# Fitting a nanobody to a bacterial response regulator

Picture a surface where two helices and their neighbouring loops offer leucine, valine and tyrosine side chains, bordered by acidic residues. It belongs to our target, a response regulator from Alphaproteobacteria, and our binder, a 123-residue nanobody, is modelled over it.

The target: MRTIAVVDDSPSMLQGLGRLLSAHGFHVRTFASAEAFLEAYVECEADCLLLDIHLGGISGIDLQRQLIALGSELPVIMMTAIHNEVTRQEAFDAGCVAYLKKPFLSKLLIDAIGRIP

The starting nanobody: EVQLVESGGGLVQPGGSLRLSCAASGFKHFSRNSIGWVRRAPGKGEELVARIIIRPGETYYADSVKGRFTISADISKNTAYLQMNSLRVEDTAVYYCARLSLRATSPSDARIWGQGTLVTVSS

This is the structural model for those sequences.
Amino acid sequence: MRTIAVVDDSPSMLQGLGRLLSAHGFHVRTFASAEAFLEAYVECEADCLLLDIHLGGISGIDLQRQLIALGSELPVIMMTAIHNEVTRQEAFDAGCVAYLKKPFLSKLLIDAIGRIP
Amino acid sequence: EVQLVESGGGLVQPGGSLRLSCAASGFKHFSRNSIGWVRRAPGKGEELVARIIIRPGETYYADSVKGRFTISADISKNTAYLQMNSLRVEDTAVYYCARLSLRATSPSDARIWGQGTLVTVSS
Repeated sequence: MRTIAVVDDSPSMLQGLGRLLSAHGFHVRTFASAEAFLEAYVECEADCLLLDIHLGGISGIDLQRQLIALGSELPVIMMTAIHNEVTRQEAFDAGCVAYLKKPFLSKLLIDAIGRIP
Repeated sequence: EVQLVESGGGLVQPGGSLRLSCAASGFKHFSRNSIGWVRRAPGKGEELVARIIIRPGETYYADSVKGRFTISADISKNTAYLQMNSLRVEDTAVYYCARLSLRATSPSDARIWGQGTLVTVSS
């Protein structure tokens, strides 16, 4: 069973994604901030990180950069309600494996997770 | 189940050396871990003597052991090591391997403890 970590500062988004991913057979850990995820990084043992770019504290792109500096191979799927080519390019330059515009169809998310080996 | 098993403790003369090993099992992603040693001596509190963030290899040492102790890890063996050189009587303690929060500097950052291994430094 794969563990999906979800970082988003919206409580309703965390709840909805938690229910969706659990219904598809994933173990889900939700975090309201990048800082909370970093605190749990060692114990979480996530297989994939679903990461909102625009967070109140450390941004999603900055979190991804910190993970790369730690030598992490954790696959990251970025999501954002505010999307443009500059932000998209920054996300891929930071090493994300997929980029989802909010709102997105559940199928797009599940398919993106399925492409992770 | 996540477990840490220490080995390598024993009796050694002052100035001697010992190498402690901490074999980890049950970890899904060993290389993400922060692993270290906490020691407890009779009549003293606990002290985090060394910690390594396995990848990228960032280390922490207590002032009391800097220059004498070296922490390292072998990802292929899921094992961390503490090389203890120039041992002193004051290093006598039970040494516990611990899984720590990411950038731990205190025993209170330990999340999972091993069983402990006794190191005795005596003439």

Every structure and effect here comes from a prediction model, and real binding may differ. Numbering runs sequentially along each chain, without an antibody scheme. Each candidate makes changes to the best nanobody so far, which we call the parent sequence.

## Pro56 to Ser, Arg103 to Phe

Pro56, in the binder's CDR2 loop, rests on target Leu70, which Arg103 in CDR3 only grazes. With these changes, the binder is predicted to bind far less avidly, so we keep the parent sequence. No reliable pose emerges. Polar serine may suit the leucine poorly, but we cannot separate the two changes.

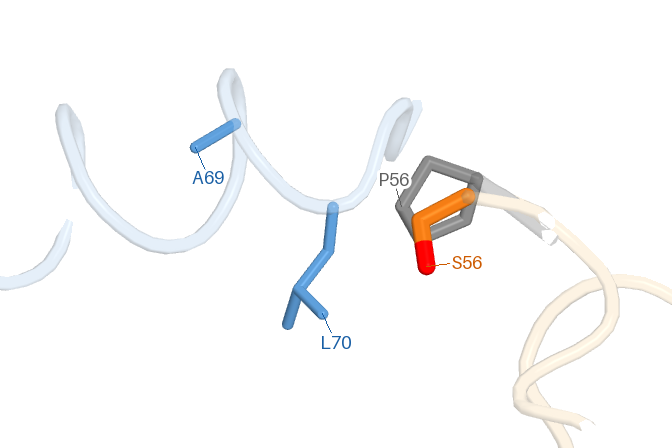
Pro56 to Ser, overlaid on the parent pose, with the old side chain gray, the new one orange, and target Ala69 and Leu70 blue. Throughout, dashed lines are the polar contacts of just the one model drawn; the text follows the consensus of the predictions, so the two can differ.

## Lys28 to His

Lys28, in CDR1, forms a salt bridge with target Asp47 and lies against target Glu45, hydrogen bonding to it through the backbone. What this change produces is weaker predicted binding, and we drop it. The binder's placement becomes uncertain. Histidine, shorter and mostly neutral, probably cannot maintain the salt bridge.

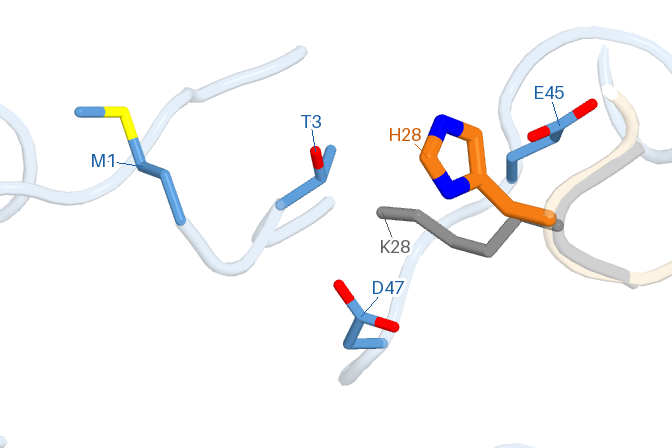
Lys28 to His, near target Glu45 and Asp47.

## Arg99 to Asp, Leu102 to Phe

In CDR3, Arg99 touches target Val42 and Glu43, hydrogen bonds to that valine's backbone and pairs with target Glu45. Leu102 covers target Tyr41, Val42 and Leu70. These changes, placed in the parent sequence, shift predicted binding very unfavorably, and both go. No clear pose remains. Aspartate may repel the glutamates, and phenylalanine may be too bulky.

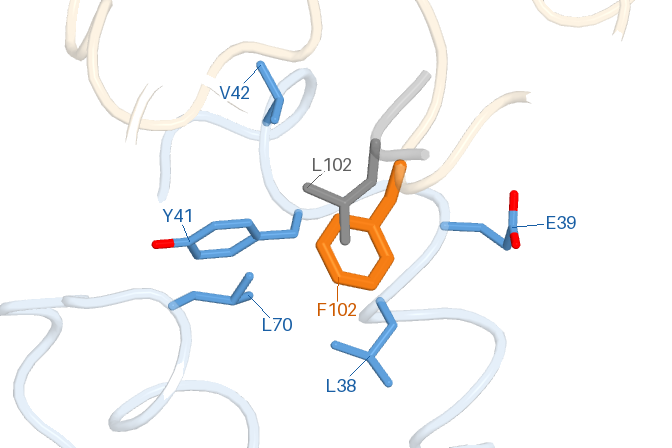
Leu102 to Phe, among target Leu38, Tyr41, Val42 and Leu70.

## Arg55 to Gly, Pro56 to Ser, Arg103 to Phe, Arg111 to His

Arg55 forms a salt bridge with target Glu73, as Arg111 does with target Glu39 and Glu43. Pro56 and, faintly, Arg103 touch target Leu70. For this candidate, the predicted strength of binding shrinks, so nothing carries forward. Without a dependable pose, we can only suspect the lost proline contact or charge pairs.

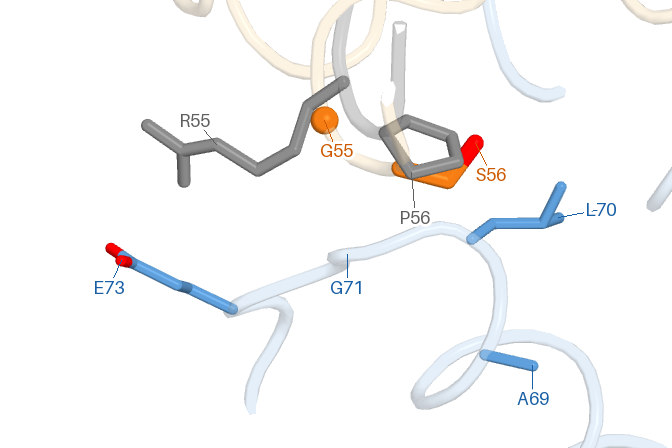
Arg55 to Gly and Pro56 to Ser, near target Leu70 and Glu73.

## His29 to Tyr

Let's talk about His29 to Tyr. This CDR1 histidine leans on target Glu45, makes a backbone hydrogen bond to it, and also hydrogen bonds to target Asp47. The change helps predicted binding and enters the parent sequence. Tyrosine keeps those contacts and also packs against Asp47, although binder Asn33 leaves target Val42. The larger ring plausibly covers this acidic loop more fully.

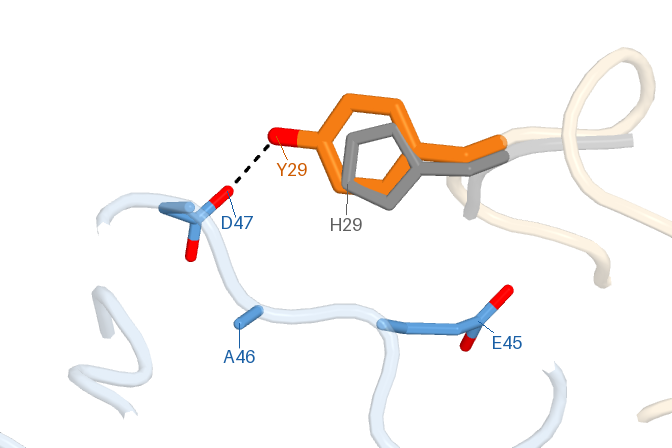
His29 to Tyr, beside target Glu45, Ala46 and Asp47.

## Ser34 to Val, Arg55 to Gly, Glu58 to Ala, Arg103 to Phe

Ser34 brushes target Val42, Arg55 meets target Gly71 and Glu73, Glu58 has no lasting contact, and Arg103 grazes target Leu70. In this candidate, the modelled bond with the target is stronger than in the parent sequence, and we adopt all four changes.

Val34 still brushes the same valine, Gly55 skims target Leu70, and Ala58 and Phe103 find no regular partner. The salt bridge from Arg55 goes, Arg99 loses its own to target Glu45, and Leu102 leaves target Val42. These contacts do not explain the gain.

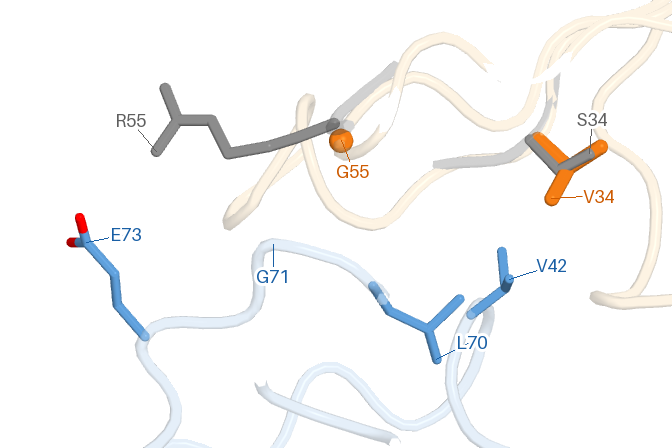
Arg55 to Gly and Ser34 to Val, with target Val42, Leu70 and Glu73.

## Arg32 to Gly, Leu102 to Thr

Arg32, in CDR1, lies against target Tyr41 and Leu74 and hydrogen bonds to the backbone of target Ala46. Leu102 now touches target Leu38 and Leu70. With these changes, the prediction is that the binder may well bind much less avidly, so we discard them. There is no convincing pose; both smaller residues probably leave hydrophobic surface uncovered.

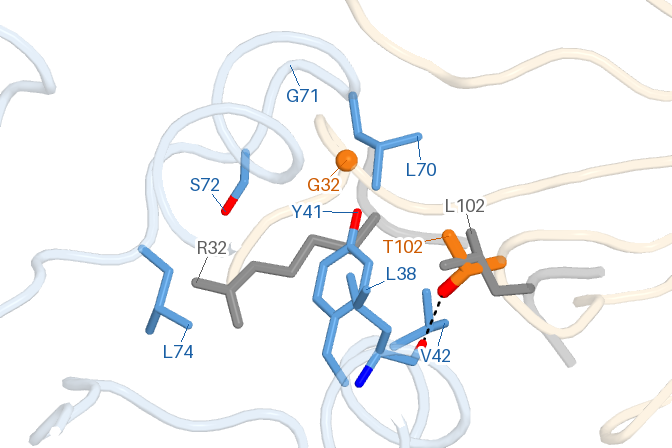
Arg32 to Gly and Leu102 to Thr, with target Leu38, Tyr41, Leu70 and Leu74.

## Leu100 to Phe, Arg111 to Ser

In CDR3, Leu100 just reaches target Val42, and Arg111 by now has no persistent contact. What this pair produces is tighter predicted binding, and both join the parent sequence. Neither new residue adds a contact, so the cause is unclear, though an effect on loop shape is possible.

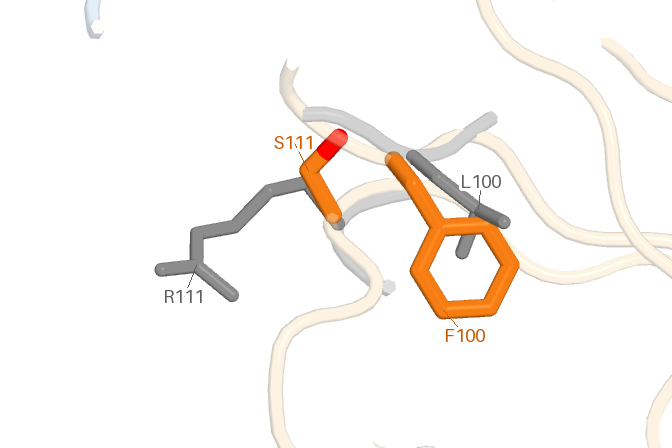
Leu100 to Phe and Arg111 to Ser, with no target residue close enough to draw.

## Arg32 to Tyr, Ile53 to Met, Pro56 to Gln, Leu102 to Asp

Arg32 holds target Tyr41, Ala46 and Leu74, while Pro56 and, marginally, Ile53 meet target Leu70. Leu102 now spans target Leu38, Tyr41, Val42 and Leu70. Placed in the parent sequence, these changes shift computed binding sharply for the worse, and none stays. The pose is unresolved. Putting a charged aspartate on hydrophobic surface is one likely cost.

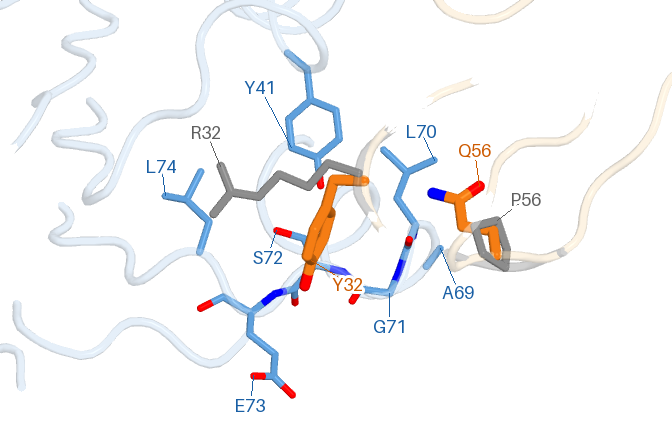
Arg32 to Tyr and Pro56 to Gln, overlaid on the parent pose near target Tyr41, Leu70 and Leu74.

## Ser101 to Arg, Phe103 to Arg

Ser101 skims target Glu39 and Val42, and Phe103 has settled against target Leu38 and Glu39. For this candidate, the predicted strength of binding roughly persists, and the parent sequence stands. Arg101 skims the same pair as serine, while Arg103 only brushes target Leu38 and Gln66. The phenylalanine's packing seems dispensable, unless the added charges compensate.

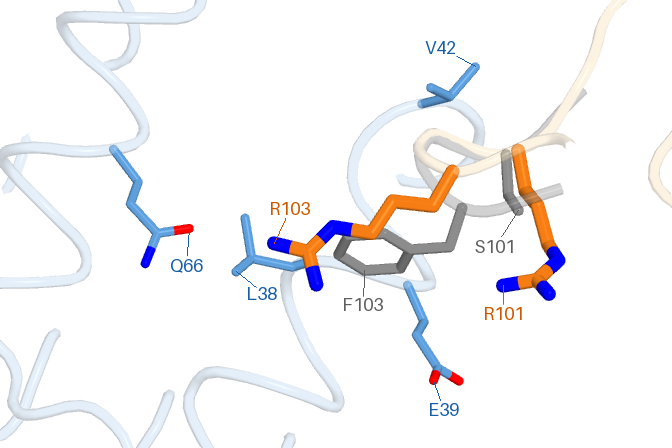
Ser101 to Arg and Phe103 to Arg, near target Leu38, Glu39, Val42 and Gln66.

## Ser31 to Gly

Let's talk about Ser31 to Gly, at a CDR1 position with no regular target contact. It makes essentially no difference to predicted binding, and we keep serine. Glycine finds no partner either, which probably explains the tolerance.

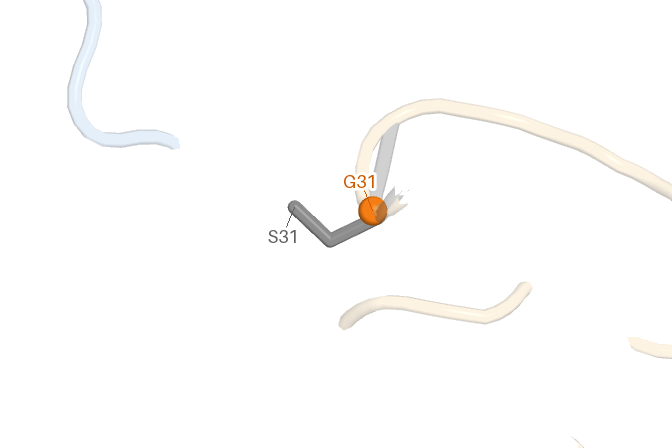
Ser31 to Gly, with no target residue within drawing range.

## Val34 to Ala

Val34, in CDR1, touches target Val42 only lightly. In the alanine candidate, the modelled bond with the target is much weaker than in the parent sequence, so valine stays. Alanine makes the same light touch, so contacts offer no explanation. Perhaps valine's bulk supports the binder's own loops.

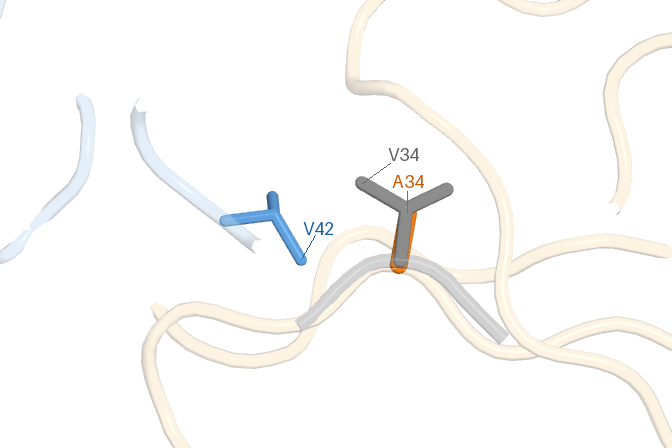
Val34 to Ala, near target Val42.

## Tyr29 to His, Ala58 to Thr, Phe100 to Leu, Ser111 to Arg

Tyr29 engages target Glu45 and Asp47, Phe100 grazes target Val42, and the other two lack stable contacts. With these changes, the binder is expected to bind far less avidly, and we pass over them. His29 keeps the packing and the bond to Asp47 but loses the backbone hydrogen bond to Glu45. That may contribute, since contacts at the other three positions are unchanged.

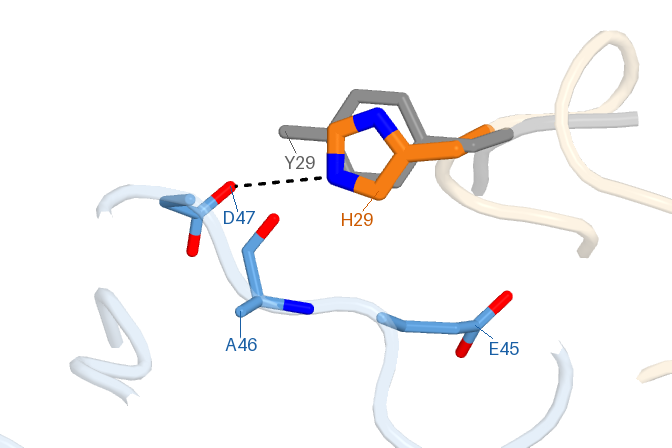
Tyr29 to His, beside target Glu45, Ala46 and Asp47.

## Tyr29 to His, Phe100 to Leu

Now take just two of those changes, at Tyr29 on the target's acidic loop and Phe100 near target Val42. What they produce is much weaker predicted binding, so the parent sequence remains. His29 retains only its backbone hydrogen bond to target Glu45, and Leu100 still grazes the valine. At least one of the replaced aromatic residues appears important, consistent with tyrosine's earlier gain on its own.

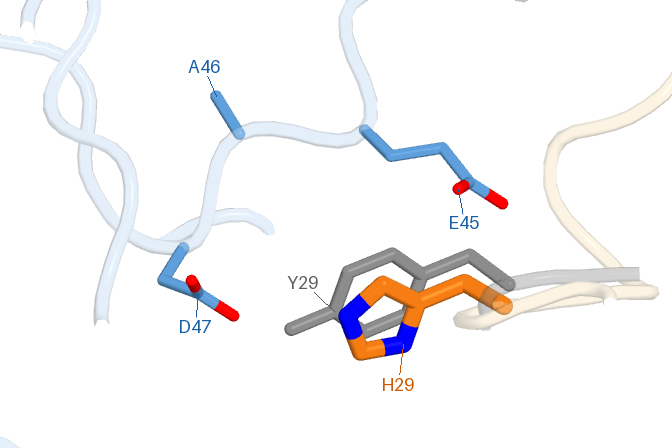
Tyr29 to His, with target Glu45, Ala46 and Asp47.

## Ile54 to Val, Ser108 to Asp

Neither Ile54 in CDR2 nor Ser108 in CDR3 consistently touches the target. These changes, placed in the parent sequence, shift predicted binding unfavorably, and we leave them out. The replacements also lack contacts, so the interface gives no direct answer. Extra negative charge might be unwelcome near this acidic surface.

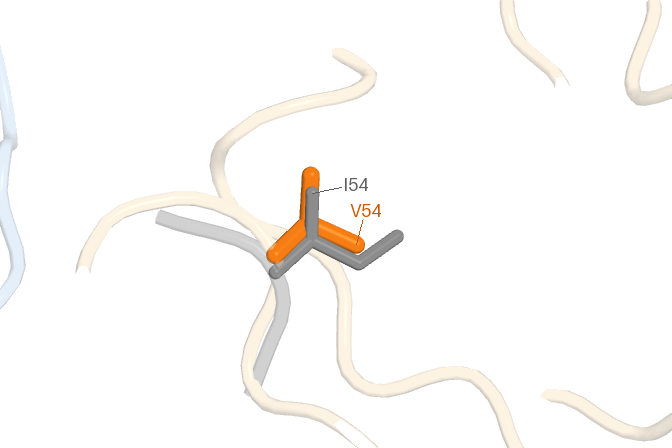
Ile54 to Val, with no target residue near enough to show.

## Gly55 to Ser, Arg99 to Leu, Ser101 to Thr, Leu102 to Val

Gly55 skims target Leu70, and Ser101 skims target Glu39 and Val42. Arg99 rests on target Val42 and Glu43, and Leu102 spans the hydrophobic patch. For this candidate, the computed strength of binding shrinks greatly, and we set it aside.

Of those target partners, Val102 keeps only Leu70, Leu99 only Val42, and Thr101 a faint touch on Glu39. Ser55 brushes target Leu70 and Gly71, and binder Ile53 settles onto that leucine. Valine's shorter reach plausibly accounts for part of the loss.

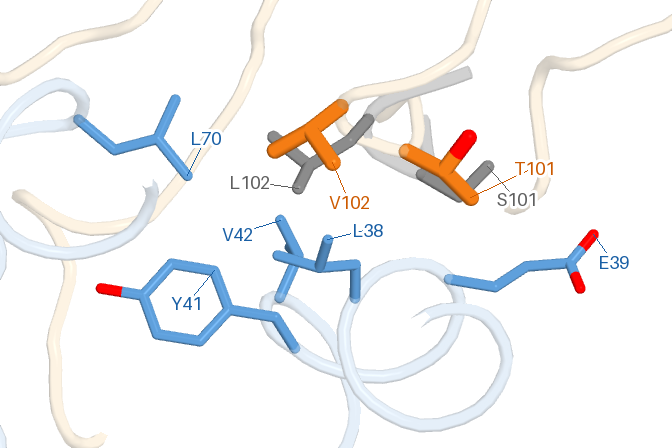
Leu102 to Val and Ser101 to Thr, with target Leu38, Glu39, Tyr41, Val42 and Leu70.

## Arg32 to Tyr, Pro56 to Leu, Arg99 to Lys, Ser101 to Tyr

Let's talk about changes across all three loops. Arg32 meets target Tyr41, Ala46 and Leu74, Pro56 meets target Leu70, and Arg99 and, lightly, Ser101 meet the helix around target Val42. The combination badly hurts predicted binding and is dropped. No trustworthy pose results. Losing the hydrogen bond from Arg32 is one possible cause among several.

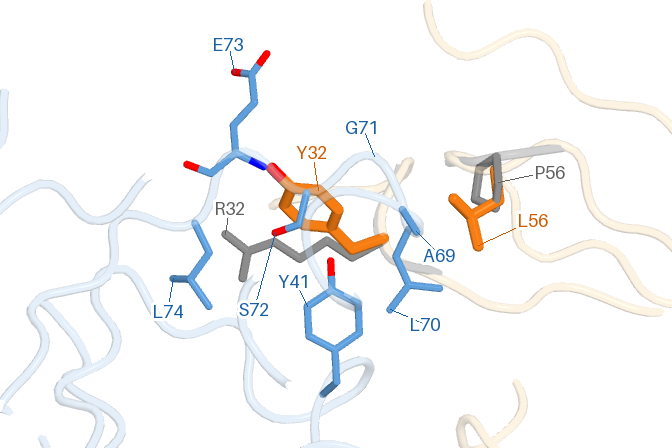
Arg32 to Tyr and Pro56 to Leu, overlaid on the parent pose near target Tyr41, Leu70 and Leu74.

## Arg32 to Phe, Asn33 to Asp, Ser101 to Ala, Leu102 to Pro

Arg32 and Leu102 share target Tyr41 among their partners, while Asn33 again rests on target Val42, which Ser101 grazes. In this candidate, the predicted bond with the target is far weaker than in the parent sequence, which we retain. The binder has no well-defined placement. Proline may distort CDR3, aspartate may repel the target's acids, and phenylalanine's ring cannot hydrogen bond as arginine does.

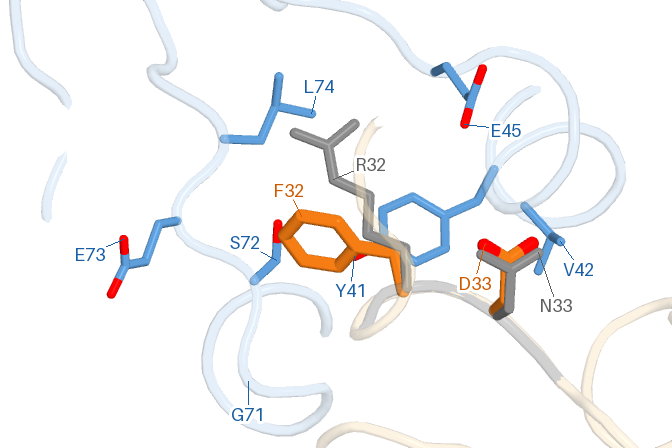
Arg32 to Phe and Asn33 to Asp, overlaid on the parent pose near target Tyr41, Val42, Glu45 and Leu74.

## Arg32 to Lys

Arg32 links target Tyr41, Leu74 and the backbone of Ala46. With lysine here, the binder is predicted to bind far less avidly, so arginine stays. Lys32 lies against target Tyr41 and hydrogen bonds to its backbone, but loses the other two partners. Binder Tyr29 also loses its backbone bond to target Glu45. Positive charge alone seems insufficient; arginine's reach and flat guanidinium group probably matter.

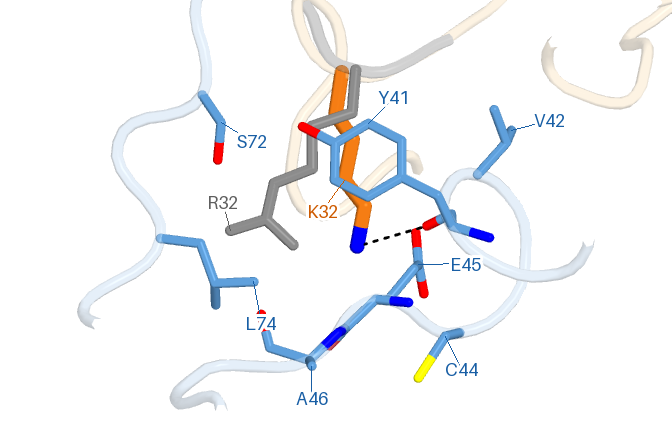
Arg32 to Lys, among target Tyr41, Glu45, Ala46 and Leu74.

## What this target wants from a binder

The best design carries His29 to Tyr, Ser34 to Val, Arg55 to Gly, Glu58 to Ala, Leu100 to Phe, Arg103 to Phe and Arg111 to Ser. It fares far better in prediction than the start, with moderate confidence in its interface.

Its sequence: EVQLVESGGGLVQPGGSLRLSCAASGFKYFSRNVIGWVRRAPGKGEELVARIIIGPGATYYADSVKGRFTISADISKNTAYLQMNSLRVEDTAVYYCARFSLFATSPSDASIWGQGTLVTVSS

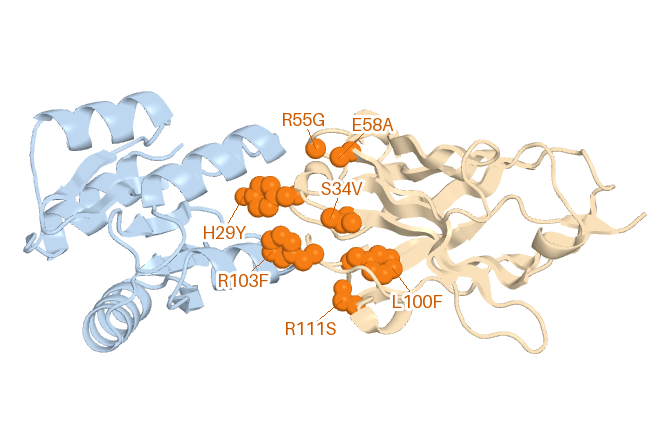
The final complex, with the target pale blue, the binder pale orange, and side chains that differ from the start as orange spheres.

The predictions favor a CDR1 that complements the target's acidic loop: positive Lys28 for target Asp47, and aromatic, hydrogen-bonding Tyr29 for target Glu45 and Asp47. They favor arginine specifically at binder position 32, joining target Tyr41, Ala46 and Leu74. Single changes support all three choices, along with valine over alanine at binder position 34.

On the helices, they favor hydrophobic Leu102 across target Leu38, Tyr41, Val42 and Leu70, compact Pro56 on target Leu70, and long, positive Arg99 over target Val42 and Glu43. That evidence comes from combined changes, as does the case for keeping binder Phe100, so it is less certain. Binder positions 31, 101 and 103 appear to offer some freedom.

What the predictions discourage is replacing Arg32, even with lysine, shrinking Val34 and, more tentatively, disturbing Leu102 or adding aspartates to the binding loops.